The starting design is an antibody Fv that sits on a largely helical face of an MmcQ/YjbR family DNA-binding protein. All structures and binding effects described here are computed, and none has been measured.

Target: MADDVDAIFQRLKRLTAEAGLPDVEESTSYGNPALKVGGKSFVAVKNAETIVISISLDDKEHLLEMAPDVYFQTDHYVGWPHLPVRAAVIGDEELRLRLIGAWLFRAPKKLAAGFKDQARS

Starting design: VH: QVQLVQSGAEVKKPGSSVKVSCKASGGSPKYVSYHWVRQAPGQGLEWMGGILAVYGVADYNQRFKGRVTITADESTSTAYMELSSLRSEDTAVYYCARRYILDNDSRGLDYWGQGTLVTVSS VL: DIVMTQTPLSLSVTPGQPASISCRSSQSLVDSAGKTFLHWYLQKPGQSPQLLIYFVSNRASGVPDRFSGSGSGTDFTLKISRVEAEDVGVYYCMQFYSESITFGQGTKLEIK

The predicted pose of the binder on its target:
């Protein structure tokens, strides 16, 4: 439902703020709510059930093996650095960690280095 | 079974610094976080901070802000905690603990080191 | 910071009898997926803490089934159905809901 998509997107915004991720911009990607850094989408809400994160192919393979109840793949995403996530299953702590990883994957190198150097609390 | 092996006990003077190491014997998965928890004599557990080892991103308990630095060397599976401007109140056992970050079943701090006694005295 | 309050702080139990330890958080520990970020640790005399119960009610590997956890929202309970000598130590609840981990004060369990 549309309010489910909005609820998931508000959750993503909250978690990126809690993680202290700088320079995050709200946007859309093919009509889907998305968050971007440096002009690149690192996470989007595909539908009322699915979040899609940016991730390396190695990490994607590991997550699909380790947690198939949470992470899945459709033919559309095979071979691409994008991973579908079951929004209702993934907890906030794990999702926050995945958002940090996704942001680091897409962020300009200088920005990413600056983030790592700052003390967080 | 993985063991977290910490560096040995230290005796320090007020105003100095201490750096404690924590090595995952037999290696460590790439996607872990390391945390430091201290326990003063006769007292409870106090979280100091933690680091996402693969990302190099640290978070700190505000009470230690400016005095604690947590780092990790992924190539050696070793985390470090450095506490500066030591006071007598910093006398405690310092534990490291580890958590998987690629596991949907995040279980809090499920592996703990043996602890490192740091004594701060004149 | 989320404050974790344990009661009692000390407990003396006859072997074979049950024990119950309460933990209250200053705010809800339930996330958007319905997971509750409350864990229990046991620190036996002279040892490091060890994970006992995670996400309220799940026993860690090797933990006997006489240990059980329950609760919701802000109120949590650890129960030992029949206390044994090896159960002595200090029990801590811990939250990992916020970015700052906090522990309860601890509950010392002794045998009468």
């Amino acid at each position: 439902m549309a309010d489910d998509v909005d609820a998931i997107f508000q959750r993503l915004k909250r978690l990126t703020a809690e993680a202290g991720l700088p320079d995050v911009e709200e946007s859309t990607s093919y009509g889907n709510p998305a968050l971007k850094v440096g002009g690149k989408s690192f996470v989007a809400v595909k539908n009322a059930e699915t979040i899609v994160i940016s991730i390396s192919l190695d990490d994607k393979e590991h997550l699909l093996e380790m947690a198939p109840d949470v992470y899945f793949q459709t033919d559309h995403y095979v071979g691409w650095p994008h991973l579908p996530v079951r929004a209702a299953v993934i907890g906030d702590e794990e999702l926050r960690l995945r958002l940090i990883g996704a942001w680091l994957f897409r962020a300009p190198k200088k920005l990413a280095a600056g983030f790592k150097d700052q003390a967080r609390s | 079974q993985v063991q977290l092996v910490q560096s040995g006990a230290e005796v320090k003077k007020p105003g100095s610094s201490v750096k404690v190491s924590c090595k995952a014997s037999g290696g460590s998965p790439k996607y872990v976080s390391y945390h430091w928890v201290r326990q003063a004599p006769g007292q409870g557990l106090e979280w100091m901070g933690g680091i996402l080892a693969v990302y190099g991103v640290a978070d700190y308990n505000q009470r230690f802000k400016g005095r604690v630095t947590i780092t990790a060397d992924e190539s050696t599976s070793t985390a470090y905690m450095e506490l500066s401007s030591l006071r007598s109140e910093d006398t405690a056992v310092y534990y490291c603990a580890r958590r998987y970050i690629l596991d949907n079943d995040s279980r809090g701090l499920d592996y703990w080191g043996q602890g490192t006694l740091v004594t701060v005295s004149s | 910071d989320i404050v974790m309050t344990q009661t009692p702080l000390s407990l003396s139990v006859t072997p074979g009898q049950p024990a119950s330890i309460s933990c209250r958080s200053s705010q809800s520990l339930v996330d958007s997926a319905g997971k509750t970020f409350l864990h229990w640790y046991l620190q036996k005399p002279g040892q490091s803490p060890q994970l006992l119960i995670y996400f309220v009610s799940n026993r860690a590997s090797g933990v006997p089934d006489r240990f059980s956890g329950s609760g919701s929202g802000t109120d949590f309970t650890l129960k030992i159905s029949r206390v044994e000598a090896e159960d002595v130590g200090v029990y801590y609840c811990m939250q990992f809901y916020s970015e700052s981990i906090t522990f309860g004060q601890g509950t010392k369990l002794e045998i009468k």

Numbering runs sequentially along each chain. Antibody residues are marked heavy or light, and all others belong to the target. The heavy chain covers hydrophobic residues including L63, M66, L97 and F115, while heavy R99 forms a salt bridge with E93. The light chain's CDR-L1 lies against G91, D92 and E93 and reaches R11 and R14. Each variant is compared with the template, meaning the best design so far.

## Light E99N

Light E99, in CDR-L3, only brushes E18. With asparagine there, predicted binding is improved, and the variant becomes the template. Light N99 hydrogen bonds to R96 and to the backbone of E18. A neutral amide probably suits this spot better than a negative charge beside a target glutamate.

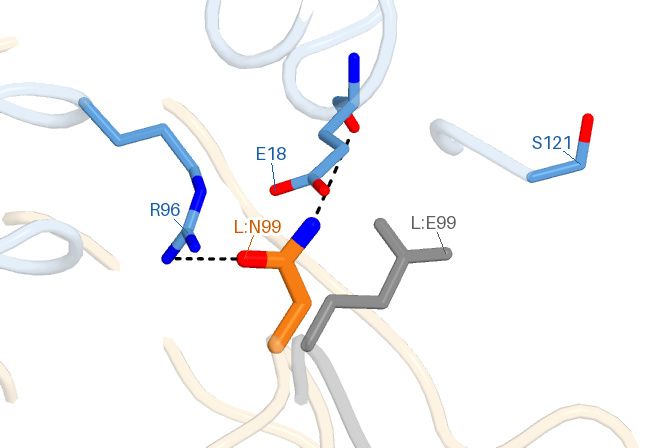
Light E99N near E18, R96 and S121, with the old side chain in gray, the new one in orange and target residues in blue. The close-ups each come from a single predicted structure, whose polar contacts are dashed; the text follows the consensus of the predictions, so the two can differ.

## Light D31G

Light D31 rests against D92 and hydrogen bonds to its backbone. Predicted affinity decreases sharply with glycine, so the aspartate stays. The variant cannot be placed reliably on the target. Losing the hydrogen bond and loosening CDR-L1 may both contribute.

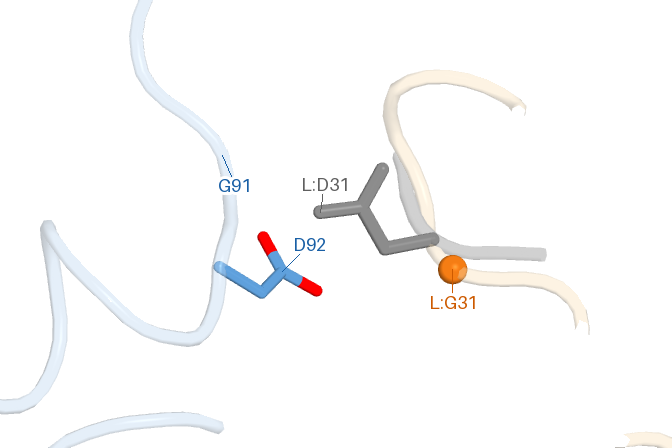
Light D31G beside G91 and D92.

## Heavy L102H and D103G

In CDR-H3, heavy L102 contacts L63, while heavy D103 grazes E94. The double variant ranks higher and is carried forward. Heavy H102 lies against H62 and M66, and the backbone of heavy G103 hydrogen bonds to E94. Nearby, heavy N104 and heavy S106 gain hydrogen bonds to the G91 backbone and E93, respectively. Removing an acid may let the loop settle against this acidic stretch, though neither substitution is tested alone.

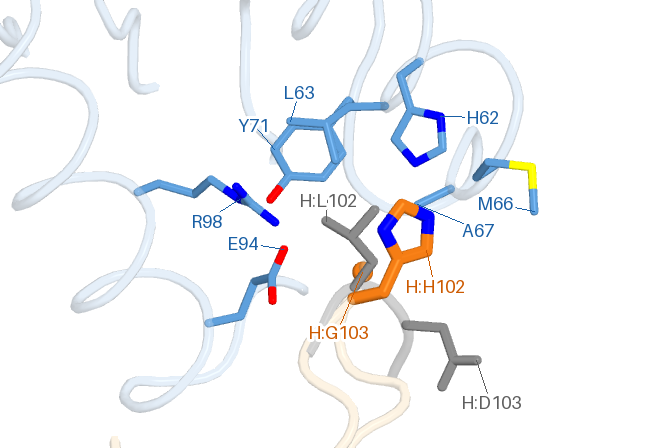
Heavy L102H and D103G with H62, L63, M66 and E94.

## Heavy R99K

Heavy R99 leans on E93 and pairs with its charge. The lysine variant is expected to be a stronger binder and takes over as the template. Heavy K99 keeps both the packing and the salt bridge, so the contacts do not explain the gain.

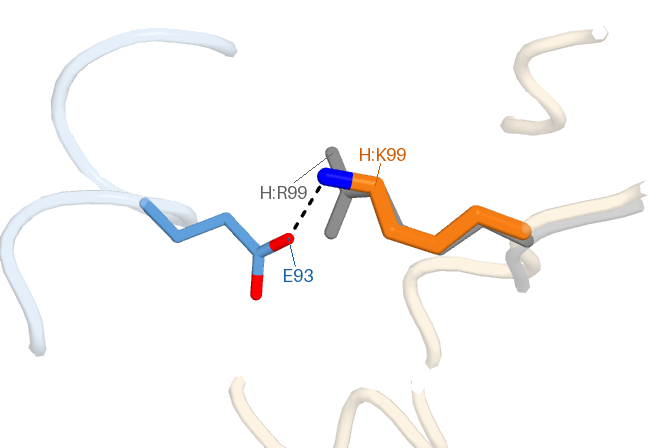
Heavy R99K next to E93.

## Heavy Y31W, A58E and K99Y

Heavy Y31 hydrogen bonds to target D59 and contacts L97 and R98. The backbone of heavy A58 bonds to R120, and heavy K99 pairs with E93. Predicted binding is essentially unchanged by the three substitutions, and the template stands.

Heavy W31 spreads onto H62, L63 and M66, but heavy E58 hardly reaches R120, and heavy Y99 trades the salt bridge for a hydrogen bond. Broader packing may be offsetting weaker polar contacts.

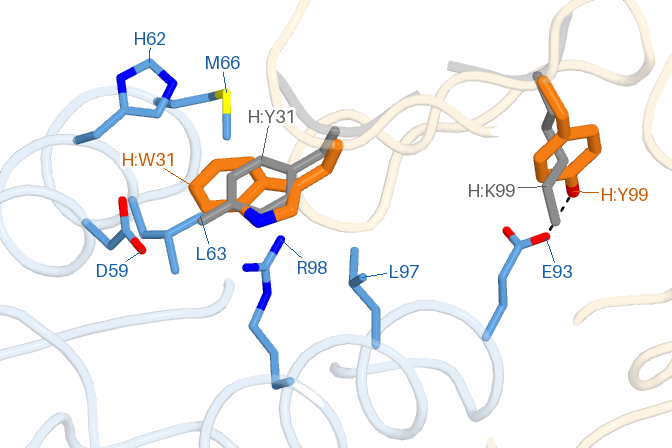
Heavy Y31W and K99Y with target D59, H62, M66 and E93.

## Heavy V57M and D59S, light A33G

Heavy V57 sits against F115 and R120. Heavy D59 skims R120, and light A33 skims R11 and the loop from A88 to G91. This combination ranks far lower and is dropped. Heavy M57 keeps F115 but exchanges R120 for I100, while the other two positions make no lasting contact. The longer methionine may fit poorly, or glycine may loosen CDR-L1, but the effects cannot be separated.

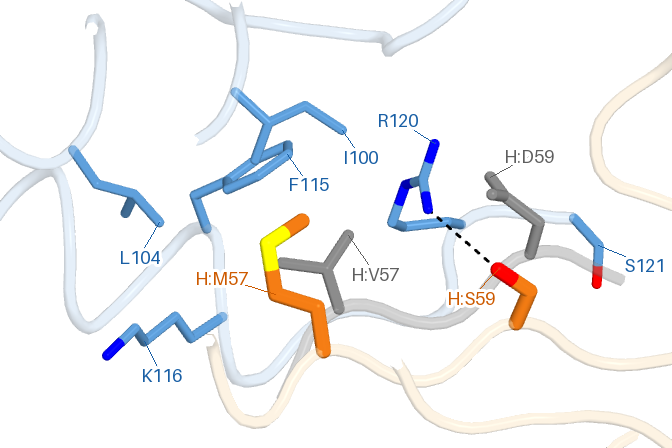
Heavy V57M and D59S near I100, F115 and R120.

## Light S32R

Light S32 hydrogen bonds to R11, R14 and D92. Predicted binding is greatly reduced by arginine, so serine remains. Light R32 finds a salt bridge with D3, but gives up those hydrogen bonds and brings its positive charge close to R11 and R14. Repulsion and bulk likely outweigh the new pairing.

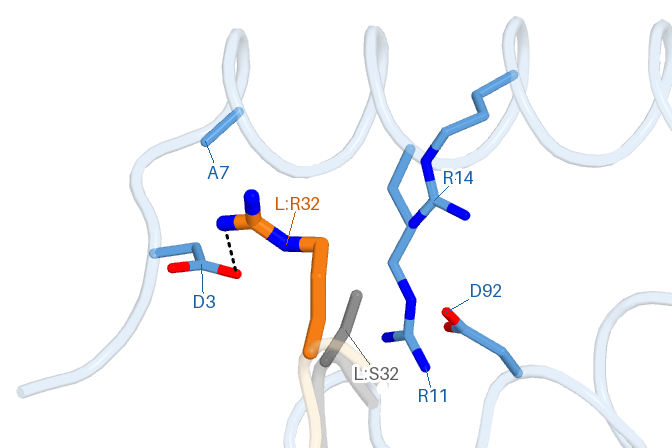
Light S32R among D3, R11, R14 and D92.

## Heavy Y31F and H102L, light F37L

In the template, heavy Y31 bonds to target D59, heavy H102 contacts M66, and light F37 lies against E93. Predicted affinity increases, and all three substitutions are kept.

Heavy F31 nestles against target D59, H62, L63, L97 and R98. The restored heavy L102 covers L63, M66 and A67, while light L37 has no consistent partner here. Better hydrophobic packing around L63 is a plausible reason, although the credit belongs to the set.

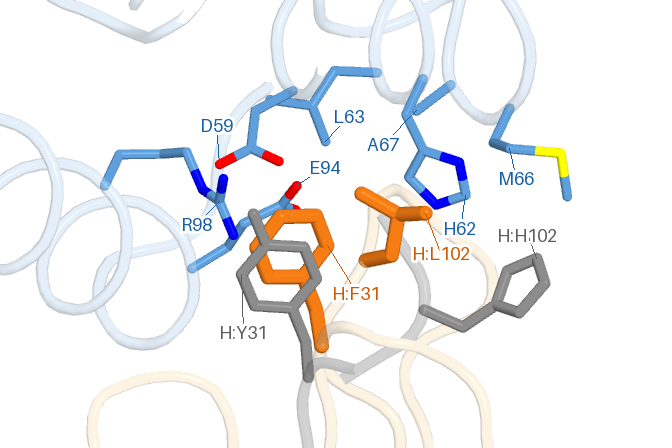
Heavy Y31F and H102L against target D59, H62, L63, M66 and A67.

## Heavy L102G

Glycine strips away the side chain with which heavy L102 covers L63, M66 and A67. The variant ranks about the same, and the template keeps leucine. Only glancing contacts remain at this position, but the backbone of heavy I101 gains a hydrogen bond to R98, which may compensate.

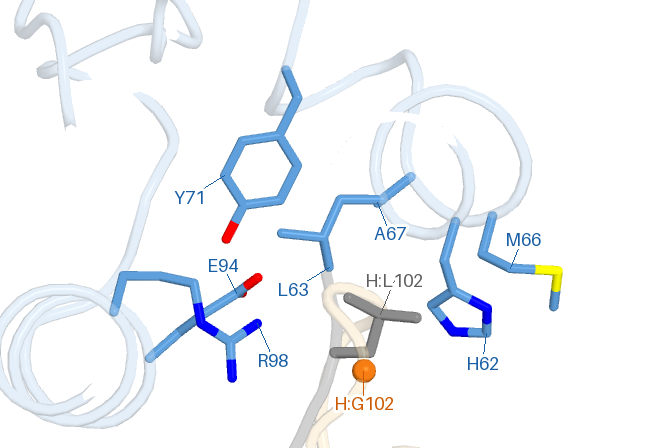
Heavy L102G facing L63, M66, A67 and R98.

## Heavy D59M

Heavy D59, in CDR-H2, has no stable target contact in the current template. Methionine leaves predicted binding about unchanged and is not adopted. It also fails to engage the target, which probably explains the lack of effect.

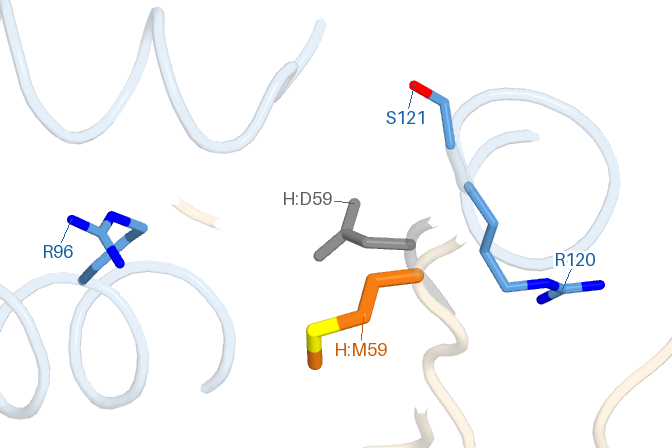
Heavy D59M with R96, R120 and S121.

## Light F96P

Light F96, in CDR-L3, rests on E93. The proline variant ranks higher and becomes the template. Light P96 still contacts E93, and the backbone of neighboring light Y97 now hydrogen bonds to target R96. Proline restricts the backbone and may hold the loop in a shape that favors this bond.

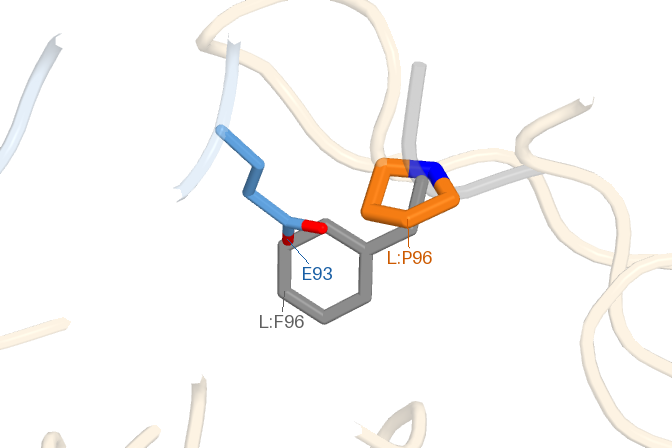
Light F96P beside E93.

## Heavy L52N and I101A, light K35Y

Heavy L52 contacts L97, heavy I101 lies across E93 and E94, and light K35 touches G91. With all three replaced, the Fv is expected to be a weaker binder, so the template is retained. Light Y35 adds a hydrogen bond to the V89 backbone, but heavy N52 and heavy A101 make only faint contact. Lost hydrophobic packing at the center of the site is the likely cost.

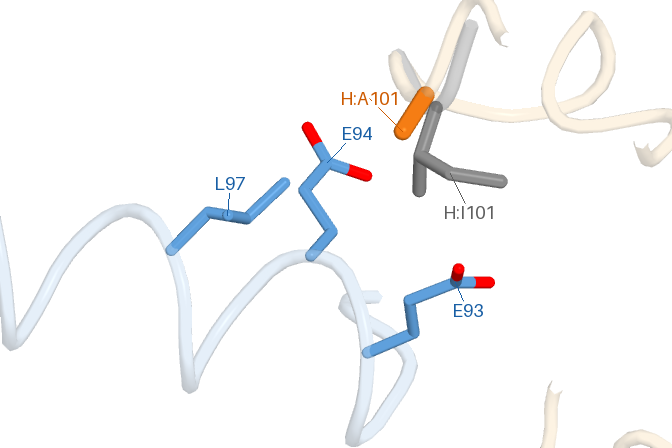
Heavy I101A near E93, E94 and L97.

## Heavy L102I, light Y97W

Heavy L102 now contacts M66 and A67, and light Y97 makes its backbone bond to R96. Predicted affinity decreases, and neither substitution is kept. Heavy I102 still packs against L63 and M66, whereas light W97 loses the bond and merely brushes D92. Since heavy position 102 tolerates glycine in an earlier template, tryptophan is the likelier cause, though it is not tested alone.

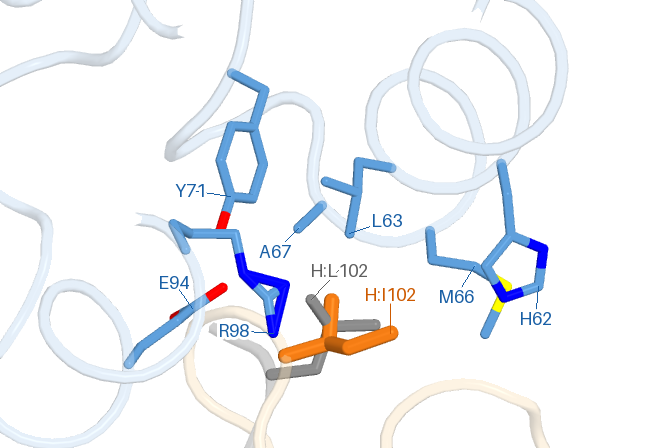
Heavy L102I alongside L63, M66 and A67.

## Heavy K30R and Y55F, light A33D

Heavy K30 forms a salt bridge with target D59 and touches H62. Heavy Y55 covers G101 and L104, with a backbone bond to K116, and light A33 sits loosely near G91. Predicted binding is reduced, and the variant is set aside.

Heavy R30 keeps only the salt bridge, and heavy F55 only the packing. Light D33 presses on G91, while light S32 loses its bond to R14 and its backbone bond to D92. An extra acid near D92 may disturb CDR-L1, but the heavy-chain losses could matter too.

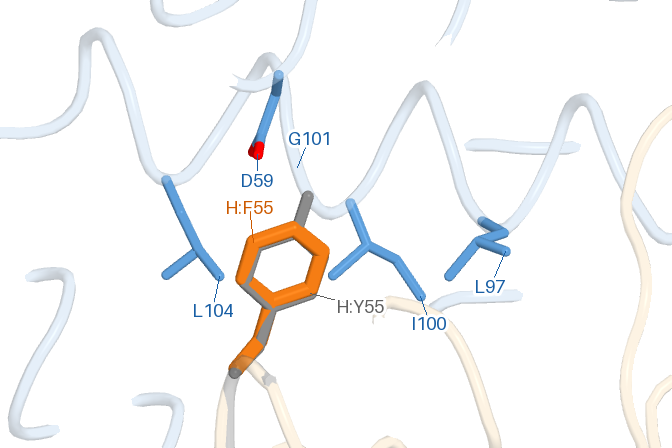
Heavy Y55F with L97, I100, G101 and L104.

## What the target wants

The best design overall is the template that light F96P produces, and it ranks far higher than the start. It carries heavy Y31F, R99K and D103G, together with light F37L, F96P and E99N.

Final design: VH: QVQLVQSGAEVKKPGSSVKVSCKASGGSPKFVSYHWVRQAPGQGLEWMGGILAVYGVADYNQRFKGRVTITADESTSTAYMELSSLRSEDTAVYYCARKYILGNDSRGLDYWGQGTLVTVSS VL: DIVMTQTPLSLSVTPGQPASISCRSSQSLVDSAGKTLLHWYLQKPGQSPQLLIYFVSNRASGVPDRFSGSGSGTDFTLKISRVEAEDVGVYYCMQPYSNSITFGQGTKLEIK

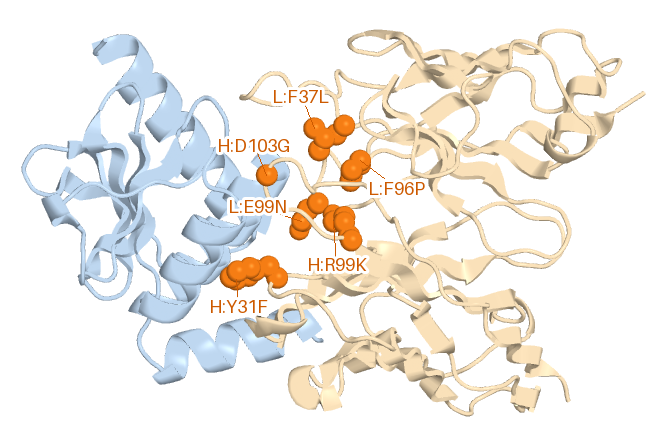
The final complex, with the target in pale blue, the Fv in pale orange and side chains that differ from the start as orange spheres.

Around the acidic stretch from D92 to E94, the predictions favor lysine at heavy 99 for the salt bridge, aspartate at light 31 to bond to the D92 backbone, and a small polar serine at light 32. Backbone hydrogen bonds also appear important: glycine at heavy 103 makes one to E94, and proline at light 96 accompanies one from light Y97 to R96. A neutral amide is preferred to glutamate at light 99.

For packing, the favored designs place an aromatic ring at heavy 31 against H62 and L63. They also keep heavy L52 on L97, heavy Y55 on L104, heavy V57 on F115 and heavy I101 across E93 and E94, although this evidence comes from combined substitutions. Heavy 102 and heavy 59 look more tolerant.

The predictions argue against glycine at light 31, a bulky positive residue beside R11 and R14 and, less certainly, trimming the hydrophobic side chains at the center of the interface.